Side-chain preferences of a minibinder against a 3CxxC-type domain

The starting design was a helical minibinder of 63 residues, modelled against a 3CxxC-type domain-containing protein from the Leotiomyceta, possibly a single domain of that protein. All structures and outcomes described here were computed, and none was measured experimentally.

Target sequence: MGKKKDFRPKKAAKTSRMYPTLHENVANSVLEYIGTIRFHHEDSDEDCTRRCNTFVRGEFKCYNPKCHGSFWTSGKVAISIRRYLGHDYNAVVFGQRCKGCNQLGEFKLDEETYIDRVSYRLKKWAGVQMELPPFTVRSTPPHKTHLCEGCKRGICMKAY

Starting design: MSAYDRFDDDQRRMIEEVMRENGLGMDIDDMDDEQAEDLADYIKQHPDDERAAIEKYLEYFFA

Modelled complex:
């Protein structure tokens, strides 16, 4: 039982995923500050010159029949942001497993957070002076209880 | 240099208080070294209210 079978590449998005479809949004966000930037399509450390491991946000749902729609949100979804020689970058987002059954959850990335945090990192690496917008407590859902009524009636009844 | 060693005692105390008060579920050593350096730079840019700078940075990236 050698480890040779365990060394298969993991970039098949079973435990992690890249989002090249968000590259246009990131590139547009940084264009006026650092110029044209390209997406590095390989999940590889080769020629990587800078790295930052941090977090993004997202929602997970377990589709295991025994868990029947378990759902969680996370502000601690791991992301590894890389810069490469040649003005390239990528970012790898890592999945999370269901606490109830340990199967990978189906993930829905908070794309705005991804774009903001990847763009911030790229600008910071390029030496752009950054001022953060004023943030109060970030409310993903509205904080009024009547606005969450659909969750209480449908999703919350299934979430035990 | 670890994120813990980058800050003085008062800064570490403020960072840990903000992490706790906002329920971020992390401690200072959970920050990547590059991101800890960013926070240190951000605090230097806001010398009149280091607590507010810490709150703003941690909310933006970890909340």
């Amino acid at each position: 039982m050698g480890k040779k079978k365990d060394f298969r590449p993991k970039k098949a998005a079973k435990t992690s995923r890249m989002y090249p479809t968000l590259h246009e949004n990131v590139a547009n966000s940084v264009l006026e500050y650092i110029g044209t930037i390209r997406f590095h399509h390989e999940d590889s450390d080769e020629d990587c010159t800078r790295r930052c491991n941090t977090f993004v946000r997202g929602e997970f749902k377990c589709y295991n029949p025994k868990c029947h729609g378990s759902f969680w949100t996370s502000g601690k979804v791991a992301i590894s942001i890389r810069r490469y020689l040649g003005h390239d970058y990528n970012a790898v987002v890592f999945g999370q497993r269901c606490k109830g059954c340990n199967q990978l959850g189906e993930f829905k990335l908070d794309e705005e957070t991804y774009i903001d945090r990847v763009s911030y990192r790229l600008k910071k690496w390029a030496g752009v002076q950054m001022e953060l917008p004023p943030f109060t407590v970030r409310s993903t859902p509205p904080h009024k209880t009547h606005l969450c009524e659909g969750c209480k009636r449908g999703i919350c009844m299934k979430a035990y | 240099m670890s994120a813990y060693d980058r800050f003085d005692d008062d800064q570490r105390r403020m960072i840990e208080e903000v992490m706790r008060e906002n329920g971020l579920g992390m401690d200072i050593d959970d920050m990547d070294d590059e991101q800890a350096e960013d926070l240190a730079d951000y605090i230097k840019q806001h010398p009149d209210d280091e607590r507010a700078a810490i709150e703003k940075y941690l909310e933006y990236f970890f909340a």

The binder met the target mainly through its second and third helices. On helix 2, Glu34, Asp38 and Asp41 formed salt bridges with the target's Arg50, Arg121 and Lys124, while Asp32, in the preceding loop, lay against the target strand at Cys52 and Asn53. Helix 3 presented aromatic side chains to the target loop running from Leu132 to Phe135, and the binder's C-terminal backbone hydrogen-bonded to the target's Arg117, Lys76 and Arg57. Each candidate was made from, and compared with, the best design then available, called the reference.

(1) Next to the reference, the candidate with Leu24 to His and Asp41 to Val was predicted to bind far worse. Leu24, in a loop, had hydrogen-bonded to the target's Lys76 through its backbone, and Asp41 had paired with the target's Lys124. The candidate could not be placed reliably on the target, so its contacts were unknown. Valine cannot form a salt bridge and is poorly suited to a helix, but the histidine may also have contributed.

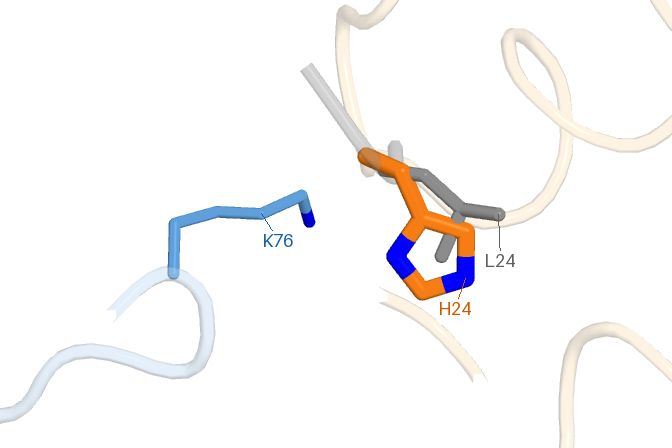
Leu24 to His near the target's Lys76, with the candidate laid onto the earlier design's pose, the old side chain gray, the new one orange and target residues blue. Dashes in these pictures mark polar contacts in a single prediction; the text goes by what most predictions agree on, which may be fewer bonds.

(2) Asp29 to Arg with Gln45 to Arg gave much stronger predicted binding than the reference. Loop position 29 had no persistent target contact with either side chain. On helix 2, Gln45 had only grazed the target's Gln129 and Met130, whereas Arg45 rested against Gln129, hydrogen-bonded to the Met130 backbone and formed a salt bridge with Glu131. The binder's Tyr42 and Lys56 gave up their bonds to that glutamate, and its Asp38 gained a hydrogen bond to the target's Tyr120. Arginine's reach and charge offered a plausible explanation, although neither substitution was tried alone. Both were carried forward in the new reference.

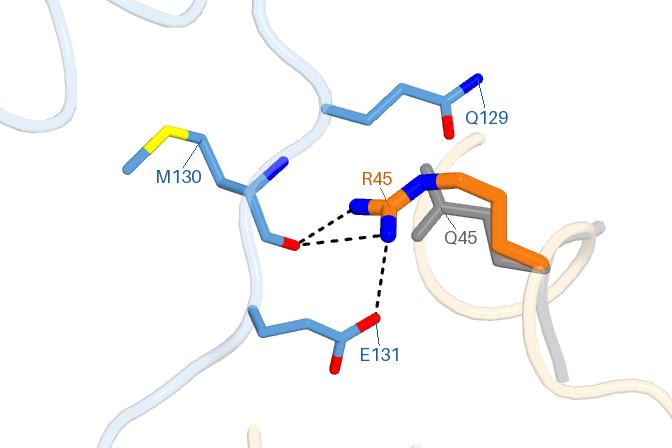
Gln45 to Arg beside the target's Gln129, Met130 and Glu131.

(3) With Lys56 to Leu, the modelled grip on the target loosened greatly. Lys56, on helix 3, had lain against the target's Leu132 and hydrogen-bonded to its backbone. Leucine, whose side chain cannot donate a hydrogen bond, touched the target's Phe135 instead. The binder shifted, and its Phe61 lost a backbone hydrogen bond to the target's Arg117. The lysine therefore seemed to help position the helix, even beside a largely hydrophobic loop.

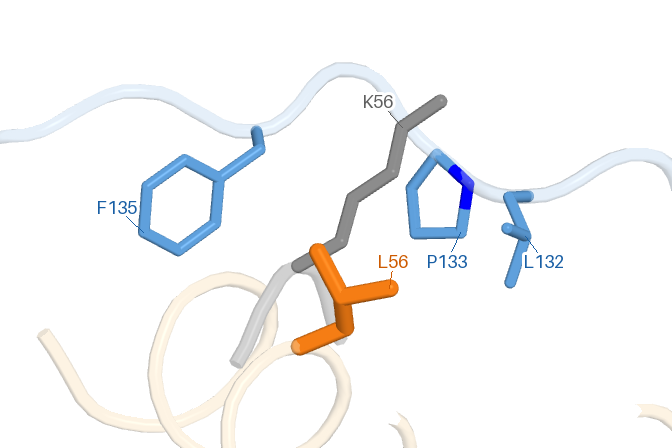
Lys56 to Leu beside the target's Leu132, Pro133 and Phe135.

(4) The binder with Glu59 to Arg emerged as a stronger predicted hit than the reference. Glu59, on helix 3, had by this stage no lasting contact with the target, whereas arginine settled against the target's Phe135. Its long chain and flat, positively charged tip probably suited an aromatic ring better than a carboxylate did. This candidate became the reference.

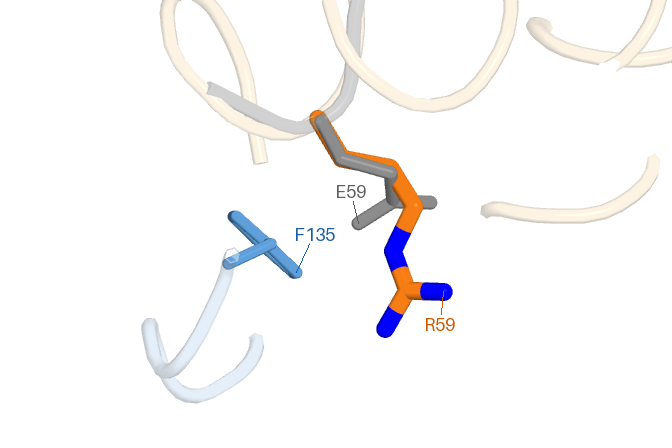
Glu59 to Arg beside the target's Phe135.

(5) Gln35 to Phe together with Ala63 to Val was expected to lower affinity sharply. On helix 2, phenylalanine exchanged the glutamine's hydrogen bond to the target's Thr54 for nonpolar contact with Thr54 and Met157. The terminal valine kept the backbone bond to the target's Arg57 and also touched Arg138. Elsewhere, the binder's Met26 reached the target's Met157, but its Phe62 lost a backbone bond to Lys76. The added packing may not have repaid the lost hydrogen bonds, though the cost could not be divided between the substitutions.

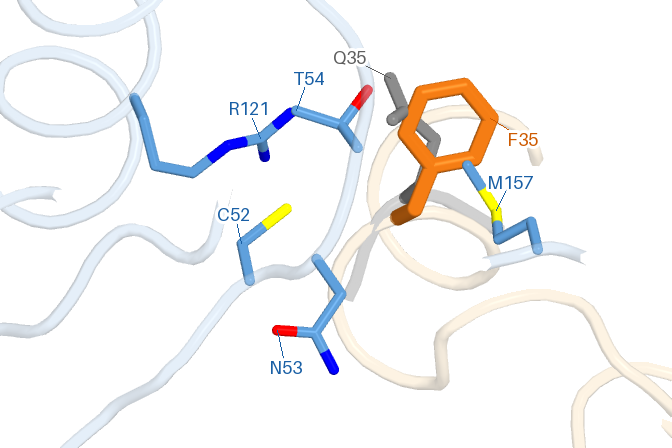
Gln35 to Phe among the target's Cys52, Asn53, Thr54, Arg121 and Met157.

(6) According to the model, Asp32 to Leu with Glu34 to Gly likely diminished binding severely. Asp32 had fitted against the target's Cys52, Asn53 and Met157, with a hydrogen bond to the Asn53 backbone. Glu34 had paired with the target's Arg50, lain against Cys52 and Trp125, and hydrogen-bonded to the tryptophan. No dependable binding arrangement was found for the candidate. Neither replacement could supply those side-chain bonds, and glycine may also have weakened the start of helix 2.

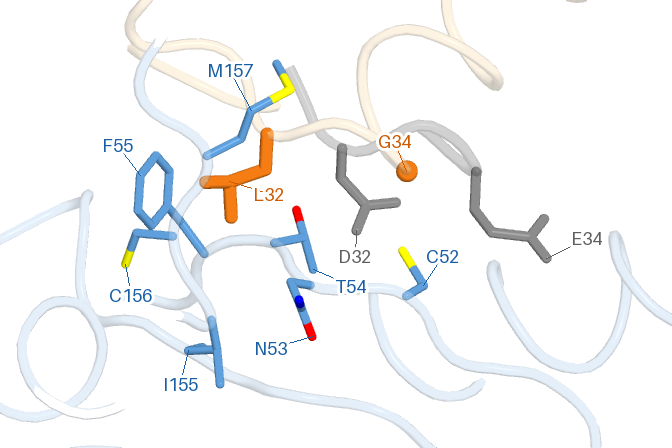
Asp32 to Leu and Glu34 to Gly near the target's Cys52, Asn53, Thr54 and Met157.

(7) Compared with the reference, the candidate carrying Asp32 to Glu and His46 to Tyr was predicted to bind much less well. Glu32 still touched the target's Asn53 and Met157, but it left Cys52 and hydrogen-bonded to Asn53 without the former backbone link. Tyr46, in the loop after helix 2, preserved the histidine's hydrogen bond to the target's Glu131. This suggested that position 32 depended on length as well as charge, although a penalty from the tyrosine could not be excluded.

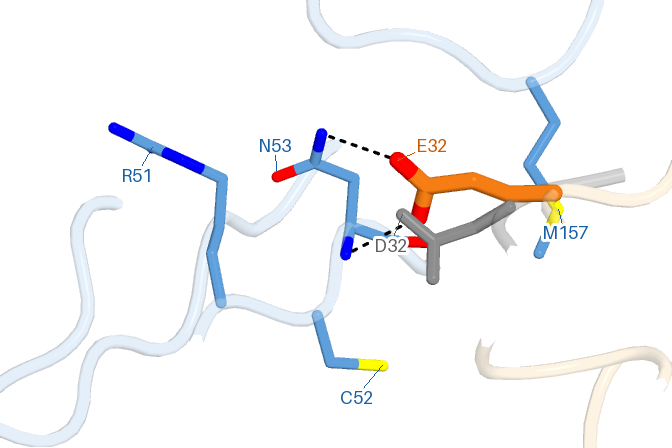
Asp32 to Glu beside the target's Arg51, Cys52, Asn53 and Met157.

(8) Gln35 to Tyr alone gave weaker computed binding than the reference. The ring gave up the hydrogen bond to the target's Thr54 and lay among Cys52, Thr54, Tyr120 and Arg121. The binder's Glu34 gained a salt bridge to Arg121, and its Tyr57 a hydrogen bond to Tyr120. However, Asp38 no longer rested on Tyr120, Phe61 lost its backbone bond to the target's Arg117, and Arg45 approached the similarly charged Lys124 of the target. In this setting, accommodating the ring apparently cost more than its packing returned.

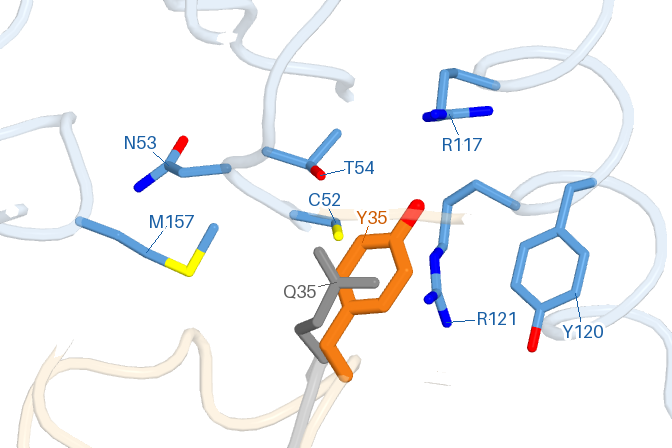
Gln35 to Tyr among the target's Cys52, Thr54, Tyr120 and Arg121.

(9) Met31 to Leu loosened the predicted grip on the target. Met31, in the loop before helix 2, had rested on the target's Met157, which leucine scarcely reached. Both side chains are hydrophobic, so the difference probably lay in the greater length and flexibility of methionine.

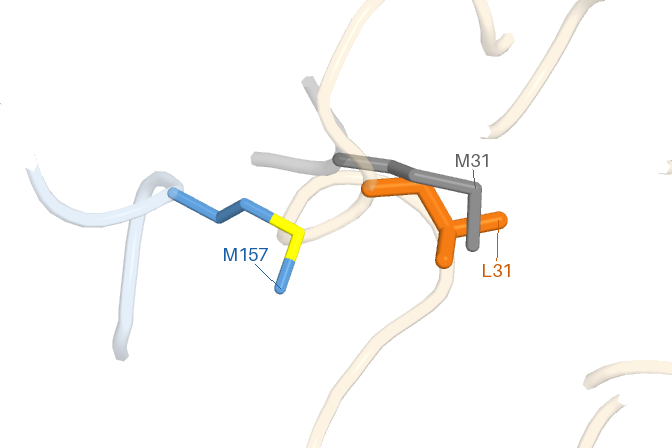
Met31 to Leu beside the target's Met157.

(10) The binder combining Asp33 to Glu, Tyr60 to Arg and Ala63 to Val was a far weaker predicted hit than the reference. Asp33 had made no regular target contact. Tyr60, on helix 3, had covered the target's Leu132 and Pro133, and the backbones of Tyr60 and Ala63 had bonded to the target's Arg117 and Arg57, respectively. The model could not settle on a position for this candidate. Replacing a well-packed ring with a positive charge near Arg117 was a plausible cause, but that change was not isolated.

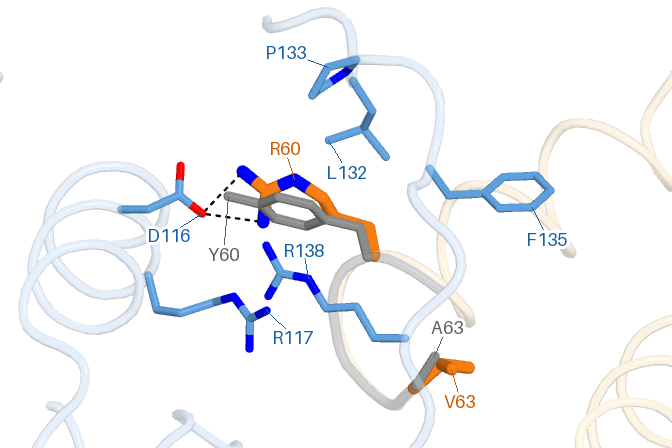
Tyr60 to Arg and Ala63 to Val near the target's Arg117, Leu132, Pro133, Phe135 and Arg138.

(11) Glu34 to Tyr was expected to reduce affinity greatly. The ring spread across the target's Arg50, Arg51, Cys52 and Trp125, but the salt bridge to Arg50 and the hydrogen bond to Trp125 disappeared. The binder's Phe61 gained contact with the target's Leu132, while its Arg45 drew near the positive charge of Lys124. As the only substitution, it indicated that broader packing could not replace a carboxylate at this basic patch.

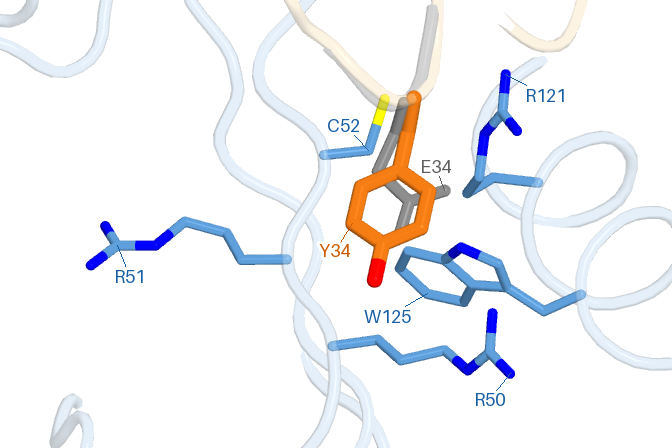
Glu34 to Tyr among the target's Arg50, Arg51, Cys52, Arg121 and Trp125.

(12) In the model, the combination of Gln35 to His, Tyr42 to Glu and Ala63 to Val likely diminished binding. Histidine kept the hydrogen bond to the target's Thr54, and Val63 again touched Arg138. On helix 2, Glu42 abandoned the tyrosine's contact with the target's Leu132 and only brushed Tyr120 and Met130. The binder's Glu37 gained a salt bridge to the target's Arg50, but Asp38 lost its bond to Tyr120 and its packing against Lys124, and Phe62 lost its bond to Lys76. Reduced cover of Leu132 was one of several possible causes.

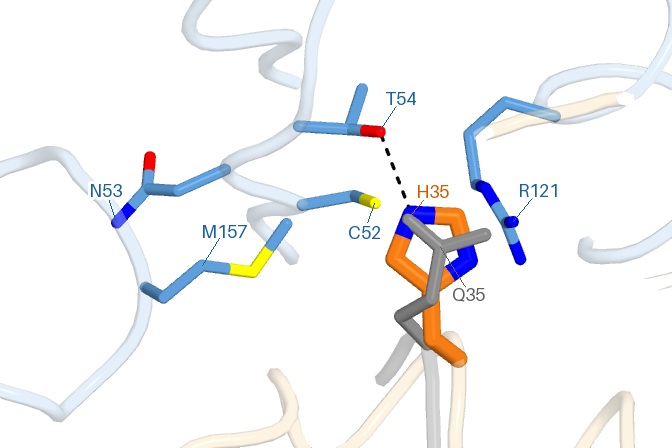
Gln35 to His among the target's Cys52, Asn53, Thr54, Arg121 and Met157.

(13) Beside the reference, the candidate with Glu34 to Asp and Lys56 to Leu was predicted to bind worse. Aspartate retained the bonds to the target's Arg50 and Trp125 but no longer packed against Cys52 or Trp125. Leu56 touched the target's Leu132 and Phe135, again without the lysine's hydrogen bond. The binder's Phe61 gained contact with Leu132, whereas Asp32 lost packing against Asn53 and Asp38 lost its bonds to Tyr120 and Lys124. Since Leu56 had already fared badly alone, the effect of the shorter acid remained uncertain.

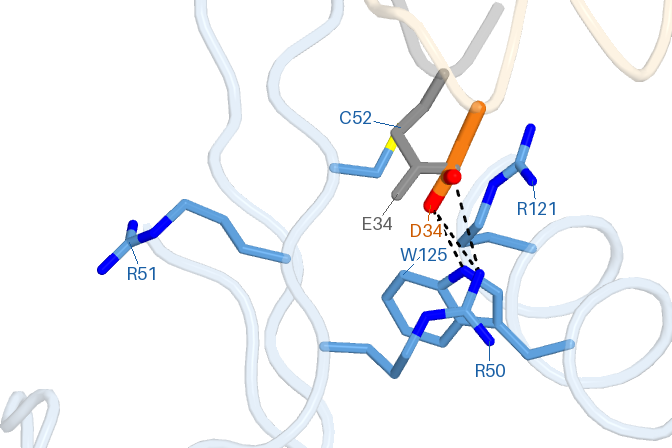
Glu34 to Asp among the target's Arg50, Cys52, Arg121 and Trp125.

(14) Tyr57 to Phe gave weaker predicted binding than the reference. Either ring on helix 3 lay against the target's Leu132, but without the hydroxyl the binder's Asp38 lost both its hydrogen bond and its packing with the target's Tyr120. The effect thus appeared indirect, with the hydroxyl perhaps helping to organize its neighbours in this particular design.

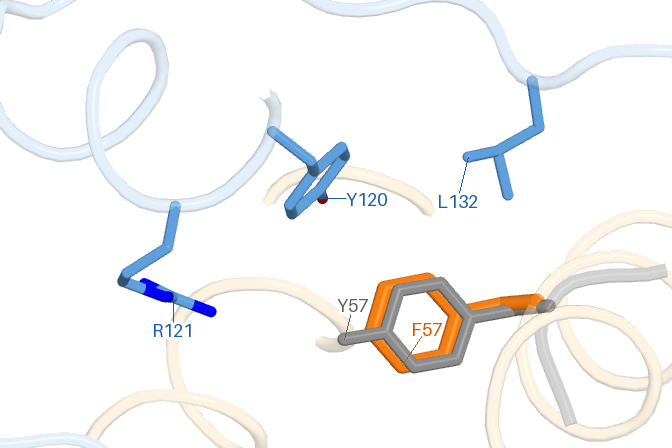
Tyr57 to Phe near the target's Tyr120, Arg121 and Leu132.

(15) With Asp38 to Glu, the computed grip on the target slackened markedly. The longer acid, in the middle of helix 2, kept its bonds to the target's Tyr120 and Arg121 and still touched Lys124. However, neither it nor the binder's Asp41 now formed a salt bridge with that lysine, while Gln35 gained contact with the target's Cys52. The extra methylene probably disturbed a closely spaced network, leaving Lys124 without an acidic partner on the binder.

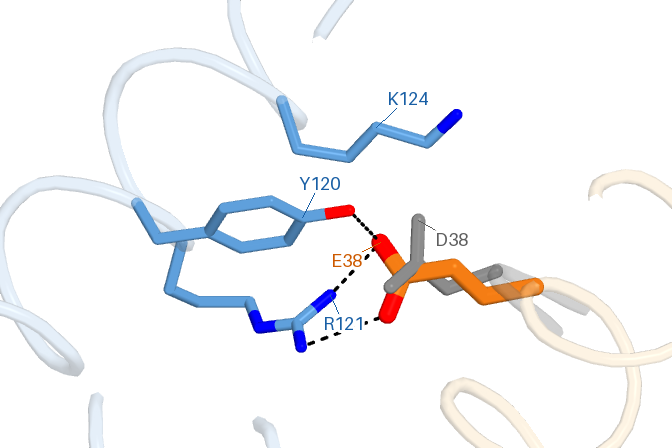
Asp38 to Glu beside the target's Tyr120, Arg121 and Lys124.

(16) The binder with Gln35 to Tyr, Tyr57 to Phe and Phe62 to Tyr was a stronger predicted hit than the reference. Tyr35 again lay among the target's Cys52, Thr54, Tyr120 and Arg121, and Phe57 stayed on Leu132. Tyr62, ending helix 3, kept the contact with the target's Phe55 and the backbone bond to Lys76 but left Met157. The binder's Glu34 gained a salt bridge to Arg121, and its Tyr60 a hydrogen bond to the target's Asp116. Arg45 neared Lys124, which lost its salt bridge with Asp38 but kept that with Asp41. Tyr35 and Phe57 had each been unfavorable alone, yet here Asp38 remained on Tyr120, suggesting that the rings fitted better together. Tyr62 was never tried separately, so its share was unknown. All three substitutions entered the new reference.

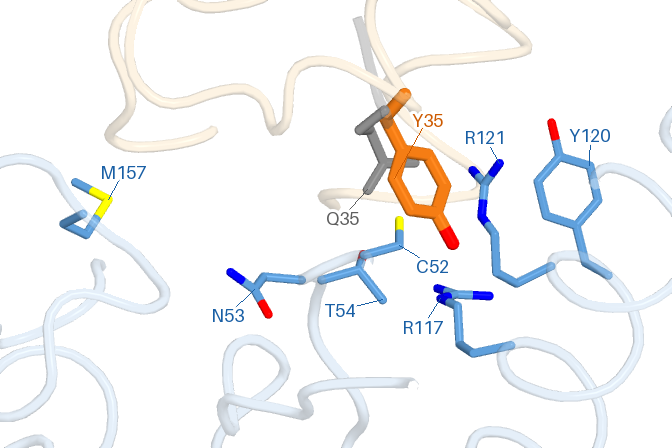
Gln35 to Tyr among the target's Cys52, Thr54, Tyr120 and Arg121.

(17) Asp33 to Glu was expected to leave affinity essentially intact. Neither acid, near the start of helix 2, engaged the target consistently, although the binder's Tyr60 gained contact with the target's Phe135. The neutral result was consistent with a position facing away from the interface, and the reference was retained.

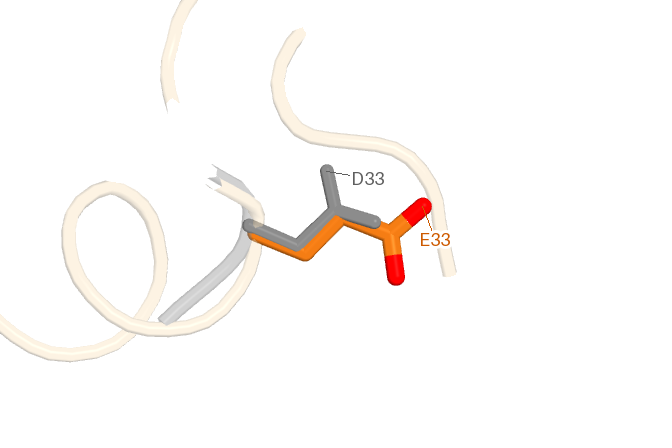
Asp33 to Glu, with no target residue close enough to be drawn.

The best design overall was candidate 16, which carried Asp29 to Arg, Gln35 to Tyr, Gln45 to Arg, Tyr57 to Phe, Glu59 to Arg and Phe62 to Tyr. Its interface was modelled with confidence, and it was predicted to bind far better than the starting design.

Final design: MSAYDRFDDDQRRMIEEVMRENGLGMDIRDMDDEYAEDLADYIKRHPDDERAAIEKFLRYFYA

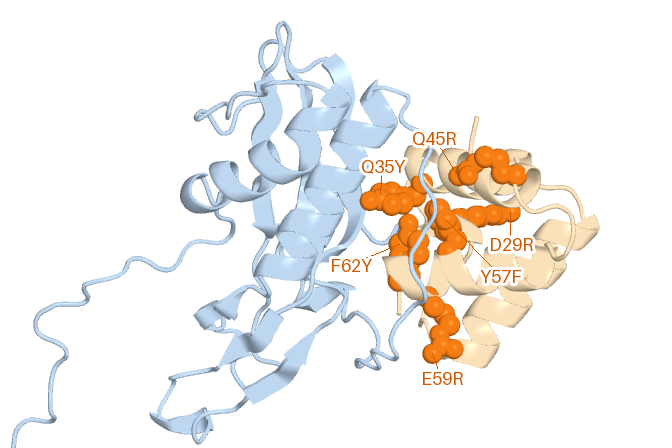
The whole final complex, with the target pale blue, the binder pale orange and the side chains that differ from the start shown as orange spheres.

Taken together, the predictions favored precisely sized acids opposite the target's basic face. The binder's Glu34 served Arg50 and Trp125, while Asp38 and Asp41 served Arg121 and Lys124. Just before them, the preferred residues were aspartate at position 32, against the target's strand, and methionine at 31. Along the target loop from Gln129 to Phe135, the predictions favored long basic side chains at binder positions 45, 56 and 59, able to reach Glu131, the loop backbone and Phe135, respectively. Aromatic residues at 42, 57, 60 and 61 covered the target's Leu132, and tyrosine at 35 was favored only in company with Phe57 and Tyr62.

The predictions argued against lengthening Asp38, trading Glu34 for a ring, and placing leucine at 31 or 56. Candidates that altered Asp32, Asp41, Tyr42, Tyr60 or Ala63 also fared poorly, although always with other substitutions present. Across the interface, the model generally favored added packing only when most of the existing hydrogen bonds and salt bridges were preserved.